# A minibinder against a HEPN domain-containing protein from Persephonella

The target, a HEPN domain-containing protein from Persephonella: MREDLITLAERELNEVATLLNESFCDDGLVFHHLRNGVLYLLKALAEEYNLDYEGIESISDLVALIERKTTVKFPEYMQSIIDLEDIMVPDDCTTSICYDPEMYGDILDAVENLKEFVEKEIESL

The starting minibinder, 73 residues long: MDEEVDALISYAEELRDKLIRKGLGTEAVVDQFIDILRENRAGMTEEQLQSARYRVQGFVMKAVRLAARKRRQ

Modelled complex:
């Protein structure tokens, strides 16, 4: 099960890279896949700790669950990912969202760091 | 075209409101940009609209960076 979640996370994050290479503007698909990738990583970690994450649909709530129920402390870059989720205006299909890869570089780096963090945590158990 | 500019204005207005709630202090820059969009609404080219879409997302990412900077202080 957790291997499937890491695979799903990798597929979502690969789709982010594909979209950024093919289009700079979309209907929020880059952020949608980025968010899903992060959620799958967090759910993989939650599953390794046998946590019940049913009904949790946000990055911030999953982070809070894991930190509350385990000894895991996410590195500081995790808060930047949470801030993006909070600040990003939901796309209601009425405006295109345009992404500058340089602008998003710090968040993409944070997500890659998170993937490595999650993989190390799971491996150490 | 006018519908697309109105949609971008609405997006920027919602962003401004979020920034006010978070107390980041960057909402004034967004508000100034909204005024520019309103002033140029009727004459905006597709290239200008695309540039404005990038600028609005720039405000999102700058806000994320500012929030991170304030937490480190």
């Amino acid at each position: 099960m957790r291997e499937d979640l890491i695979t799903l996370a990798e597929r979502e994050l690969n789709e982010v890279a594909t979209l950024l290479n093919e289009s700079f503007c979309d209907d929020g698909l880059v952020f949608h896949h980025l968010r899903n990738g992060v959620l799958y990583l967090l759910k993989a970690l939650a599953e390794e700790y046998n946590l019940d994450y049913e009904g949790i649909e946000s990055i911030s709530d999953l982070v809070a669950l894991i930190e509350r129920k385990t000894t895991v402390k996410f590195p500081e870059y995790m808060q930047s990912i949470i801030d993006l989720e909070d600040i990003m205006v939901p796309d209601d299909c009425t405006t295109s969202i345009c992404y500058d890869p340089e602008m998003y570089g710090d968040i993409l780096d944070a997500v890659e760091n998170l993937k490595e963090f999650v993989e190390k945590e799971i491996e150490s158990l | 075209m006018d519908e697309e500019v109105d949609a971008l204005i609405s997006y920027a207005e919602e962003l401004r409101d979020k920034l006010i709630r978070k107390g980041l202090g960057t909402e004034a820059v967004v508000d100034q940009f909204i005024d520019i969009l309103r002033e140029n609404r009727a004459g905006m080219t597709e290239e200008q609209l695309q540039s404005a879409r990038y600028r609005v997302q720039g405000f999102v990412m700058k806000a994320v960076r500012l929030a991170a900077r304030k937490r480190r202080q």

The site combines helical surface, including target Asp83, Leu84, Asp86, Ile87, Met103 and Tyr104, with a loop running from target Met88 to Asp100. Target Cys25 lies alongside. The binder meets this site with helices 1 and 3.

All structures and outcomes here are model predictions, untested by experiment. Mutations are always in the binder, and each mutant is compared with the reference, the best design so far.

## Helix 3 and the target's helical face

The first mutant combines Y11L, Y54F and R71F. In the starting binder, Tyr11 rests on target Val89, Thr95 and Ile97, Tyr54 lies against target Phe24, Cys25 and Cys98 to Asp100, and Arg71 touches target Gln79 and forms a salt bridge with Asp83. The mutant scores far below the start, with no reliable placement on the target. Losing the salt bridge or the ring at position 11 could each contribute.

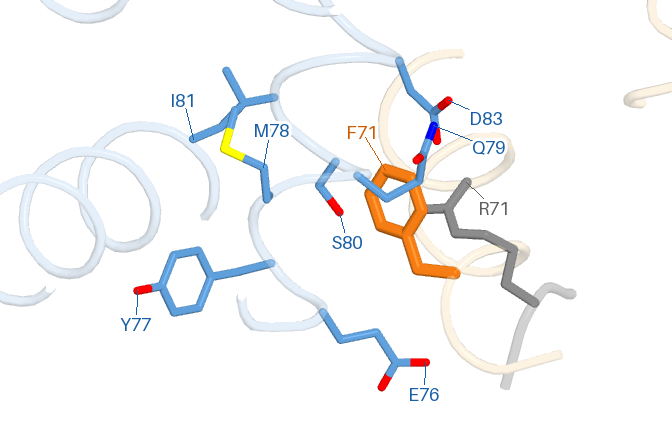
R71F overlaid on the reference pose near target Glu76, Gln79 and Asp83, with the old side chain gray, the new one orange and target residues blue. The close-ups each come from a single predicted structure, whose polar contacts are dashed; some don't hold up in repeat predictions, and the text doesn't count them.

M61F replaces a methionine that contacts target Met103, Tyr104 and Ile107. It outperforms the start in silico and becomes the reference. Phe61 keeps those partners and also reaches target Leu84 and Met88, so a broad, rigid ring probably fills this hydrophobic patch more fully. Binder Lys22 also gains a salt bridge to target Asp83, while binder Gln57 loses its hydrogen bond to target Tyr104.

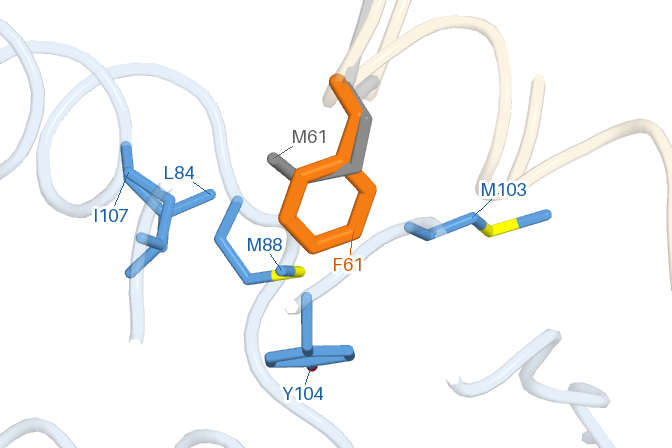
M61F among target Leu84, Met88, Met103, Tyr104 and Ile107.

Next come A7F, Y11E, K18E and F61H. Besides the newly placed ring, these alter Ala7, whose backbone hydrogen-bonds to target Thr95, Tyr11 on target Val89 and Ile97, and Lys18 along target Ile87 to Val89. The combination ranks far worse, and its binding mode is uncertain. Added carboxylates beside an acidic target and a polar ring in a hydrophobic patch are all plausible liabilities.

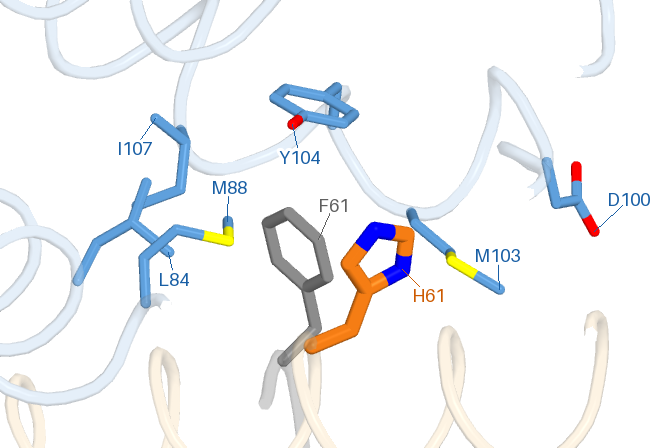
F61H overlaid on the reference pose, with target Leu84, Met88, Met103 and Tyr104.

Y11I, V64H and R71F change the tyrosine on the loop, a valine against target Ser80, Asp83 and Leu84, and the arginine. In this reference, Arg71 pairs with target Glu76 and Asp83 and hydrogen-bonds to Ser80. Together the mutations are expected to hurt badly, and no dependable complex emerges. Phenylalanine cannot make those polar bonds, and histidine may crowd the valine's space.

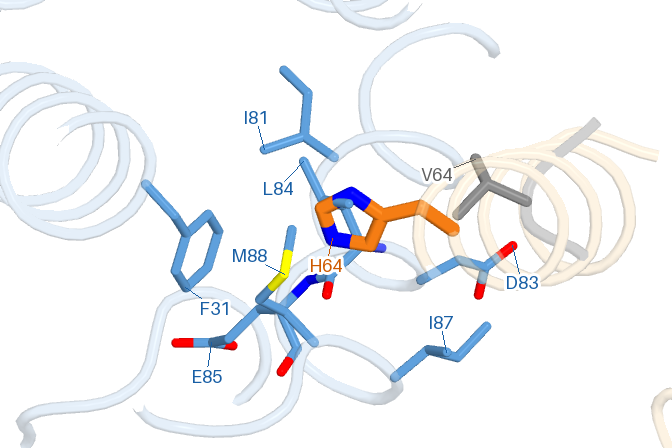
V64H overlaid on the reference pose beside target Asp83, Leu84 and Ile87.

Another mutant carries Y11W, L15I, L19A and R71N. Binder Tyr11 and Leu15 both touch target Val89, Leu19 touches target Ile87, and Arg71 holds its acidic partners. The score falls far below the reference, leaving the pose unresolved. Asparagine is short and neutral, so it probably cannot stand in for arginine, though the reshaped helix 1 face could matter as much.

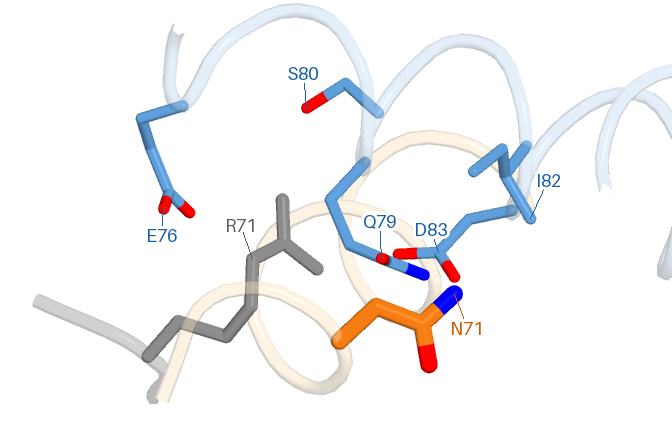
R71N overlaid on the reference pose near target Glu76, Ser80 and Asp83.

## Along the target loop

Y11F, on its own, removes just the hydroxyl from the tyrosine lying on target Val89 and Ile97. It underperforms in silico by a wide margin. Phe11 contacts target Met88 and Thr95 instead, and binder Glu14 and Leu15 lose touch with Val89. The hydroxyl may help seat the ring, although no hydrogen bond is seen that would explain this. Position 11 alone could therefore account for the earlier mutants that changed it, which weakens any case against their other mutations.

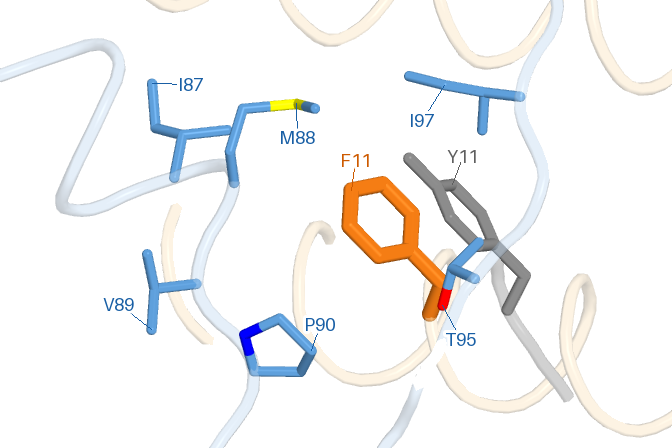
Y11F beside target Met88, Val89, Thr95 and Ile97.

A7H, Y11I, R53L and R71K arrive together. Ala7 sits at target Thr95, Tyr11 on the loop and Arg71 by the acidic pair, while Arg53 lies on target Ser96 and Cys98, sharing a backbone hydrogen bond with the latter. This mutant ranks far worse and has no well-defined pose. Lysine preserves the charge at 71, but with Tyr11 also replaced, its adequacy cannot be judged.

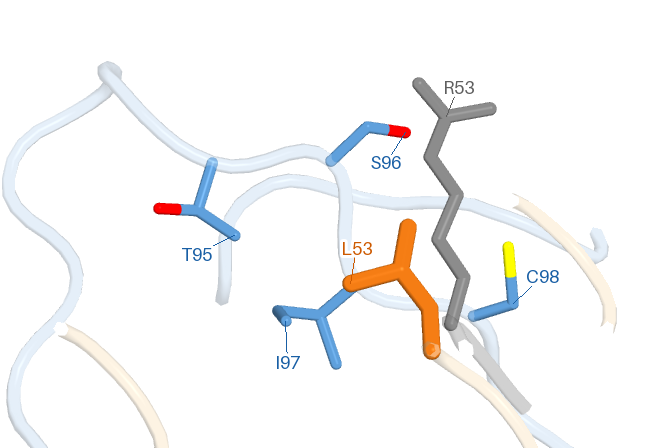
R53L overlaid on the reference pose along target Thr95 to Cys98.

G58R puts a long side chain where glycine only grazes target Met103. The mutant scores level with the reference, which is retained. Arg58 does lean on Met103, but binder Ala7, Leu15 and Arg53 each give up some contact with the loop. The gain may simply be offset by these losses.

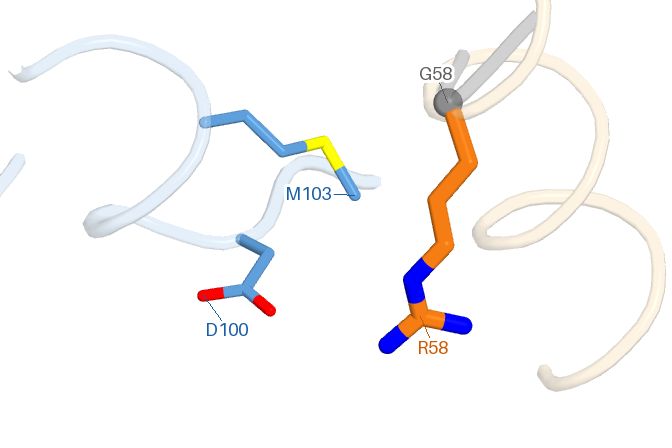
G58R with target Asp100 and Met103.

The next set is Y11F, K18E, Y54Q and F61Y. Tyr11 and Lys18 meet the loop around target Val89, Tyr54 covers target Cys25, Cys98 and Tyr99, and Phe61 occupies the hydrophobic patch. These changes are expected to hurt severely, and the model cannot settle on a complex. Y11F is costly even alone, so little can be concluded about the others.

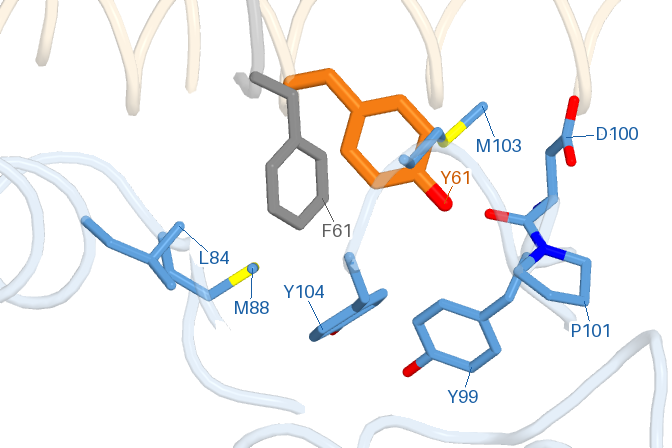
F61Y overlaid on the reference pose among target Leu84, Met88, Met103 and Tyr104.

Q57G removes a side chain that touches target Met88, Ile97 and Tyr99. It ranks about the same and is not adopted. Gly57 only skims target Ile97 to Tyr99, while binder Arg53 picks up Ile97 and binder Ala63 picks up target Ile87. A few helix 1 contacts fade. The glutamine appears dispensable, perhaps because its neighbours compensate.

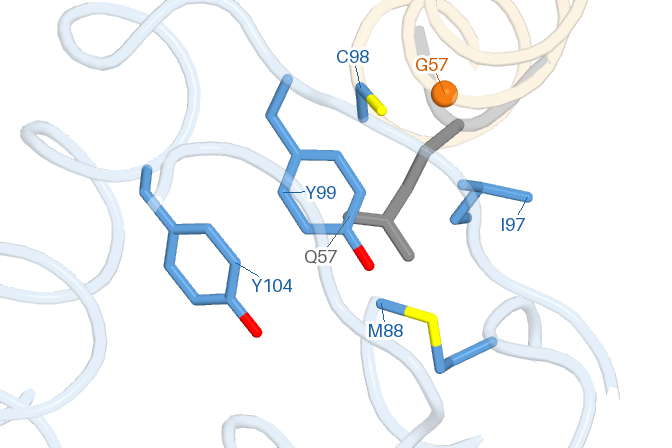
Q57G near target Met88, Ile97 and Tyr99.

A7F, E14D and Y54E alter the alanine at target Thr95, the glutamate on target Val89, and the tyrosine over target Cys25, Cys98 and Tyr99. The result scores far below the reference. Phe7 still touches Thr95 but lacks the backbone hydrogen bond, Asp14 scarcely reaches Val89, and Glu54 makes only glancing contact with target Cys98 and Met103. Packing probably thins at both ends of the loop, and a carboxylate near target Asp100 may add repulsion.

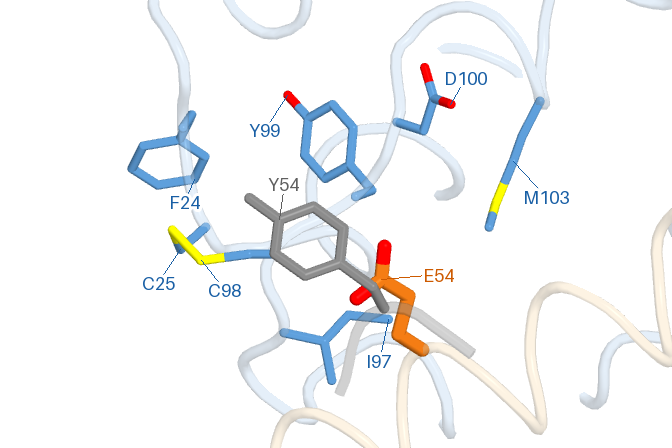
Y54E with target Cys25, Cys98, Tyr99 and Asp100.

A7L alone enlarges the alanine that nestles against target Thr95 and hydrogen-bonds to it through the backbone. It ranks worse, though by less than the preceding mutant. Leu7 touches target Thr94 instead, the hydrogen bond disappears, and so does the backbone bond between binder Arg53 and target Cys98. As with phenylalanine, extra bulk seems to prevent a close approach to the loop.

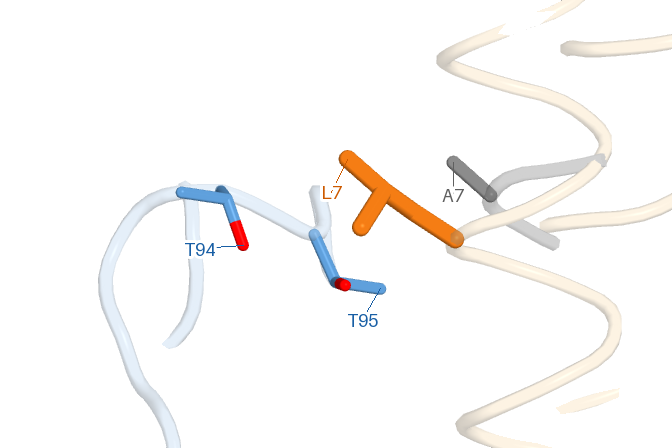
A7L beside target Thr94 and Thr95.

## The hydrophobic patch and its acidic rim

K22D, F61Y and R65K involve both kinds of surface. Lys22 forms salt bridges with target Asp83 and Asp86, Phe61 fills the patch, and Arg65 pairs with target Asp106. In silico the mutant underperforms heavily, with no trustworthy pose. Tyr11 is intact here, so other positions evidently matter too. An aspartate facing two aspartates is a likely problem, as is a hydroxyl pushed among nonpolar side chains, but neither is tested alone.

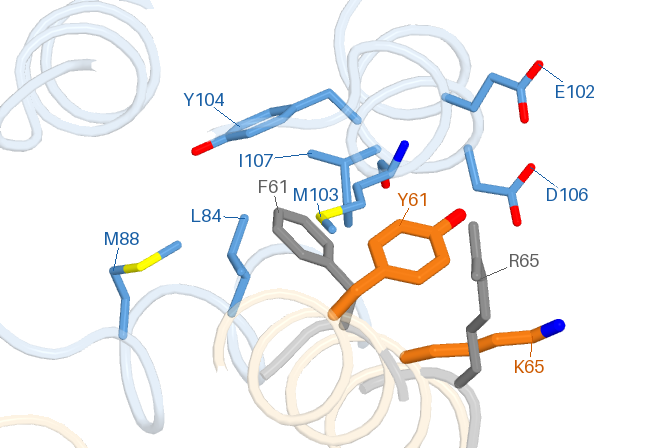
F61Y and R65K overlaid on the reference pose, with target Leu84, Met103, Tyr104 and Asp106.

Y11W, K18E, F61M and R65Y change the tyrosine and lysine near target Val89, the ring in the patch, and the arginine paired with target Asp106. The mutant ranks far worse, and its placement is doubtful. Returning to methionine presumably gives up the earlier gain, while the remaining mutations disturb position 11 and remove positive charge opposite an acidic surface.

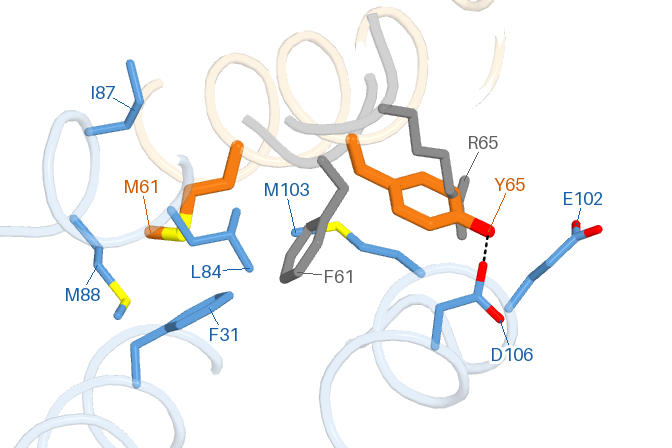
F61M and R65Y with target Leu84, Met88, Met103 and Asp106.

## Both ends of the loop

A28P, Y54F, Q57G and V60I are made together. Ala28, in helix 2, has no lasting target contact. Tyr54 covers target Cys25, Cys98 and Tyr99, Gln57 touches target Met88, Ile97 and Tyr99, and Val60 touches target Ile87 and Met88. This mutant scores above the reference and replaces it, carrying all four mutations forward.

Phe54 extends to target Asp100, Ile60 rests on Met88, Gly57 makes only faint contact, and Pro28 stays off the interface. Binder Arg53 gains target Ile97, and Phe61 trades Met88 for Tyr99. Helix 3 may be settling more snugly against the loop. Q57G alone was neutral, so the benefit probably needs at least one of the other mutations.

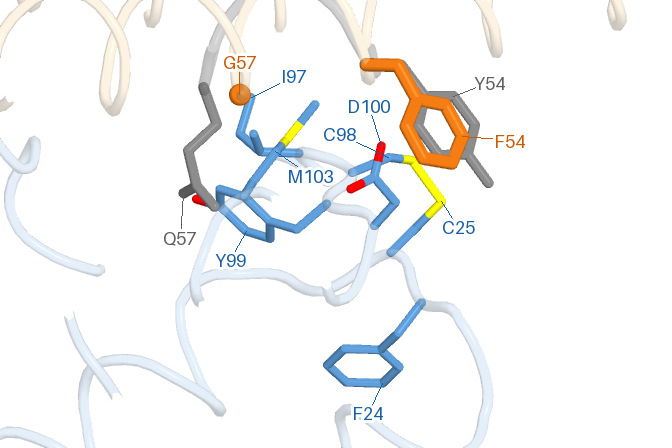
Y54F and Q57G with target Cys25 and Ile97 to Asp100.

L8I, E14I, A63S and V64G follow. Leu8 brushes target Thr95 to Ile97, Glu14 lies on target Val89, Ala63 just reaches target Ile87, and Val64 meets target Ser80, Asp83 and Leu84. The set is expected to hurt greatly, and no convincing complex is predicted. Glycine at 64 removes packing and may loosen the helix, making it a reasonable but unproven suspect.

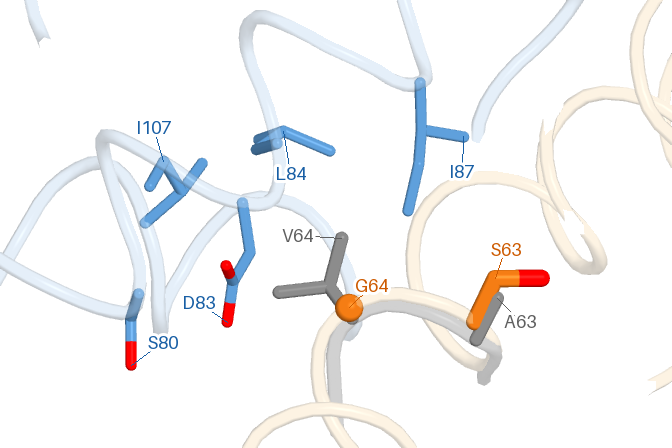
V64G and A63S near target Asp83, Leu84 and Ile87.

E14Q, K18R and F54L act at opposite ends of the loop. Glu14 touches target Val89, Lys18 runs along target Ile87 to Val89 and hydrogen-bonds to the Asp86 backbone, and Phe54 covers target Cys25 and Cys98 to Asp100. The mutant outperforms the reference in silico and takes its place.

Gln14 keeps Val89 while shedding a negative charge. Arg18 hydrogen-bonds to the backbones of both Asp86 and Met88 and reaches target Pro90, plausibly because its guanidinium offers more widely spread donors. Leu54 holds Cys98 to Asp100 but lets go of Cys25. Elsewhere, binder Leu19 gains target Ile87 and Phe61 loses target Ile107.

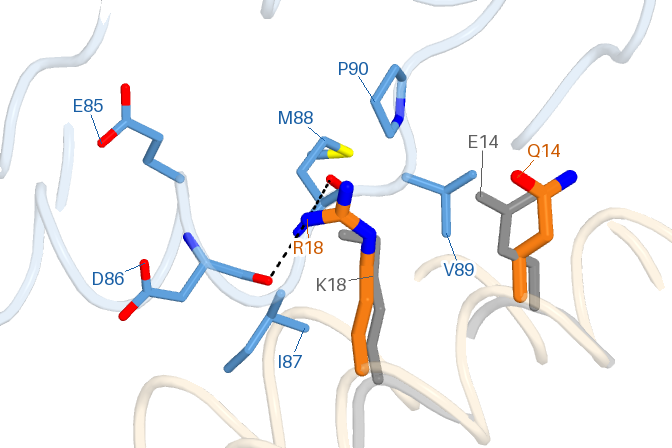
K18R and E14Q along target Asp86 to Pro90.

L54F reverses just one of those mutations, at the leucine lying on target Cys98 to Asp100. It scores much the same, so the reference keeps leucine. Phe54 reaches target Phe24 and Cys25 but drops Asp100. Either hydrophobic side chain seems adequate, which points to E14Q, K18R or both as the source of the preceding gain.

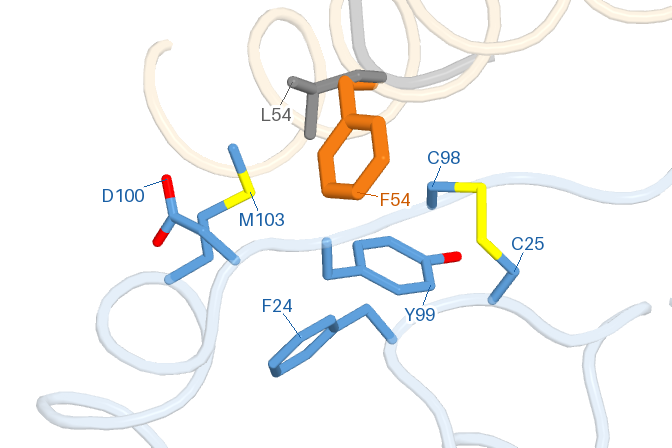
L54F with target Phe24, Cys25, Cys98 and Tyr99.

Y11F, G57K, I60L and L66H make up another mutant. Tyr11 lies on target Val89, Thr95 and Ile97, Gly57 skims the loop and target Met103, Ile60 rests on target Met88, and Leu66 has no consistent partner. It ranks far worse, without a credible pose. The missing Tyr11 hydroxyl may again be enough, though lysine at 57 could also crowd the loop.

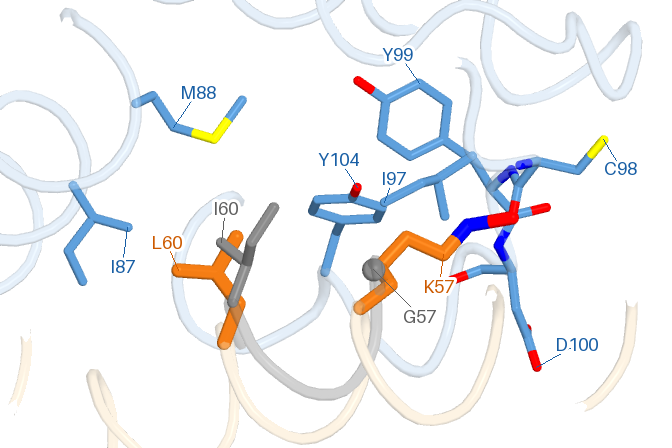
G57K and I60L near target Met88, Ile97 and Tyr99.

## The whole interface

The best design overall carries E14Q, K18R, A28P, Y54L, Q57G, V60I and M61F. It ranks far better than the start, and its interface is predicted with confidence.

Its sequence: MDEEVDALISYAEQLRDRLIRKGLGTEPVVDQFIDILRENRAGMTEEQLQSARLRVGGFIFKAVRLAARKRRQ

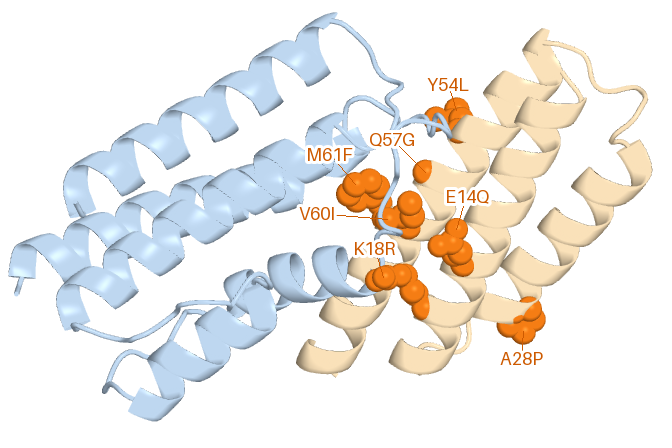
The final complex, with the target pale blue, the binder pale orange and side chains that differ from the start as orange spheres.

On binder helix 1, the predictions favor tyrosine at 11, over target Val89, Thr95 and Ile97. Every mutant that replaces it scores far lower, even with phenylalanine as the only change. They also favor a small residue at 7, and the pairing of neutral Gln14 with Arg18, which bonds to the target backbone at Asp86 and Met88.

On helix 3, they favor phenylalanine at 61, against target Leu84, Tyr99, Met103 and Tyr104, flanked by aliphatic Ile60 and Val64. Position 54 suits leucine or phenylalanine over target Cys98 and Tyr99, beside the backbone bond from Arg53 to Cys98. Position 57 needs no side chain, and arginine at 58 brings no net gain.

At the acidic rim, the favored designs keep Lys22 facing target Asp83 and Asp86, and Arg71 facing target Glu76 and Asp83, although neither is tested alone. The predictions argue most directly against replacing Tyr11 or adding bulk at 7. More tentatively, since the evidence comes from combined mutations, they argue against acidic residues at 18, 22 or 54, polar rings at 61, and glycine or histidine at 64.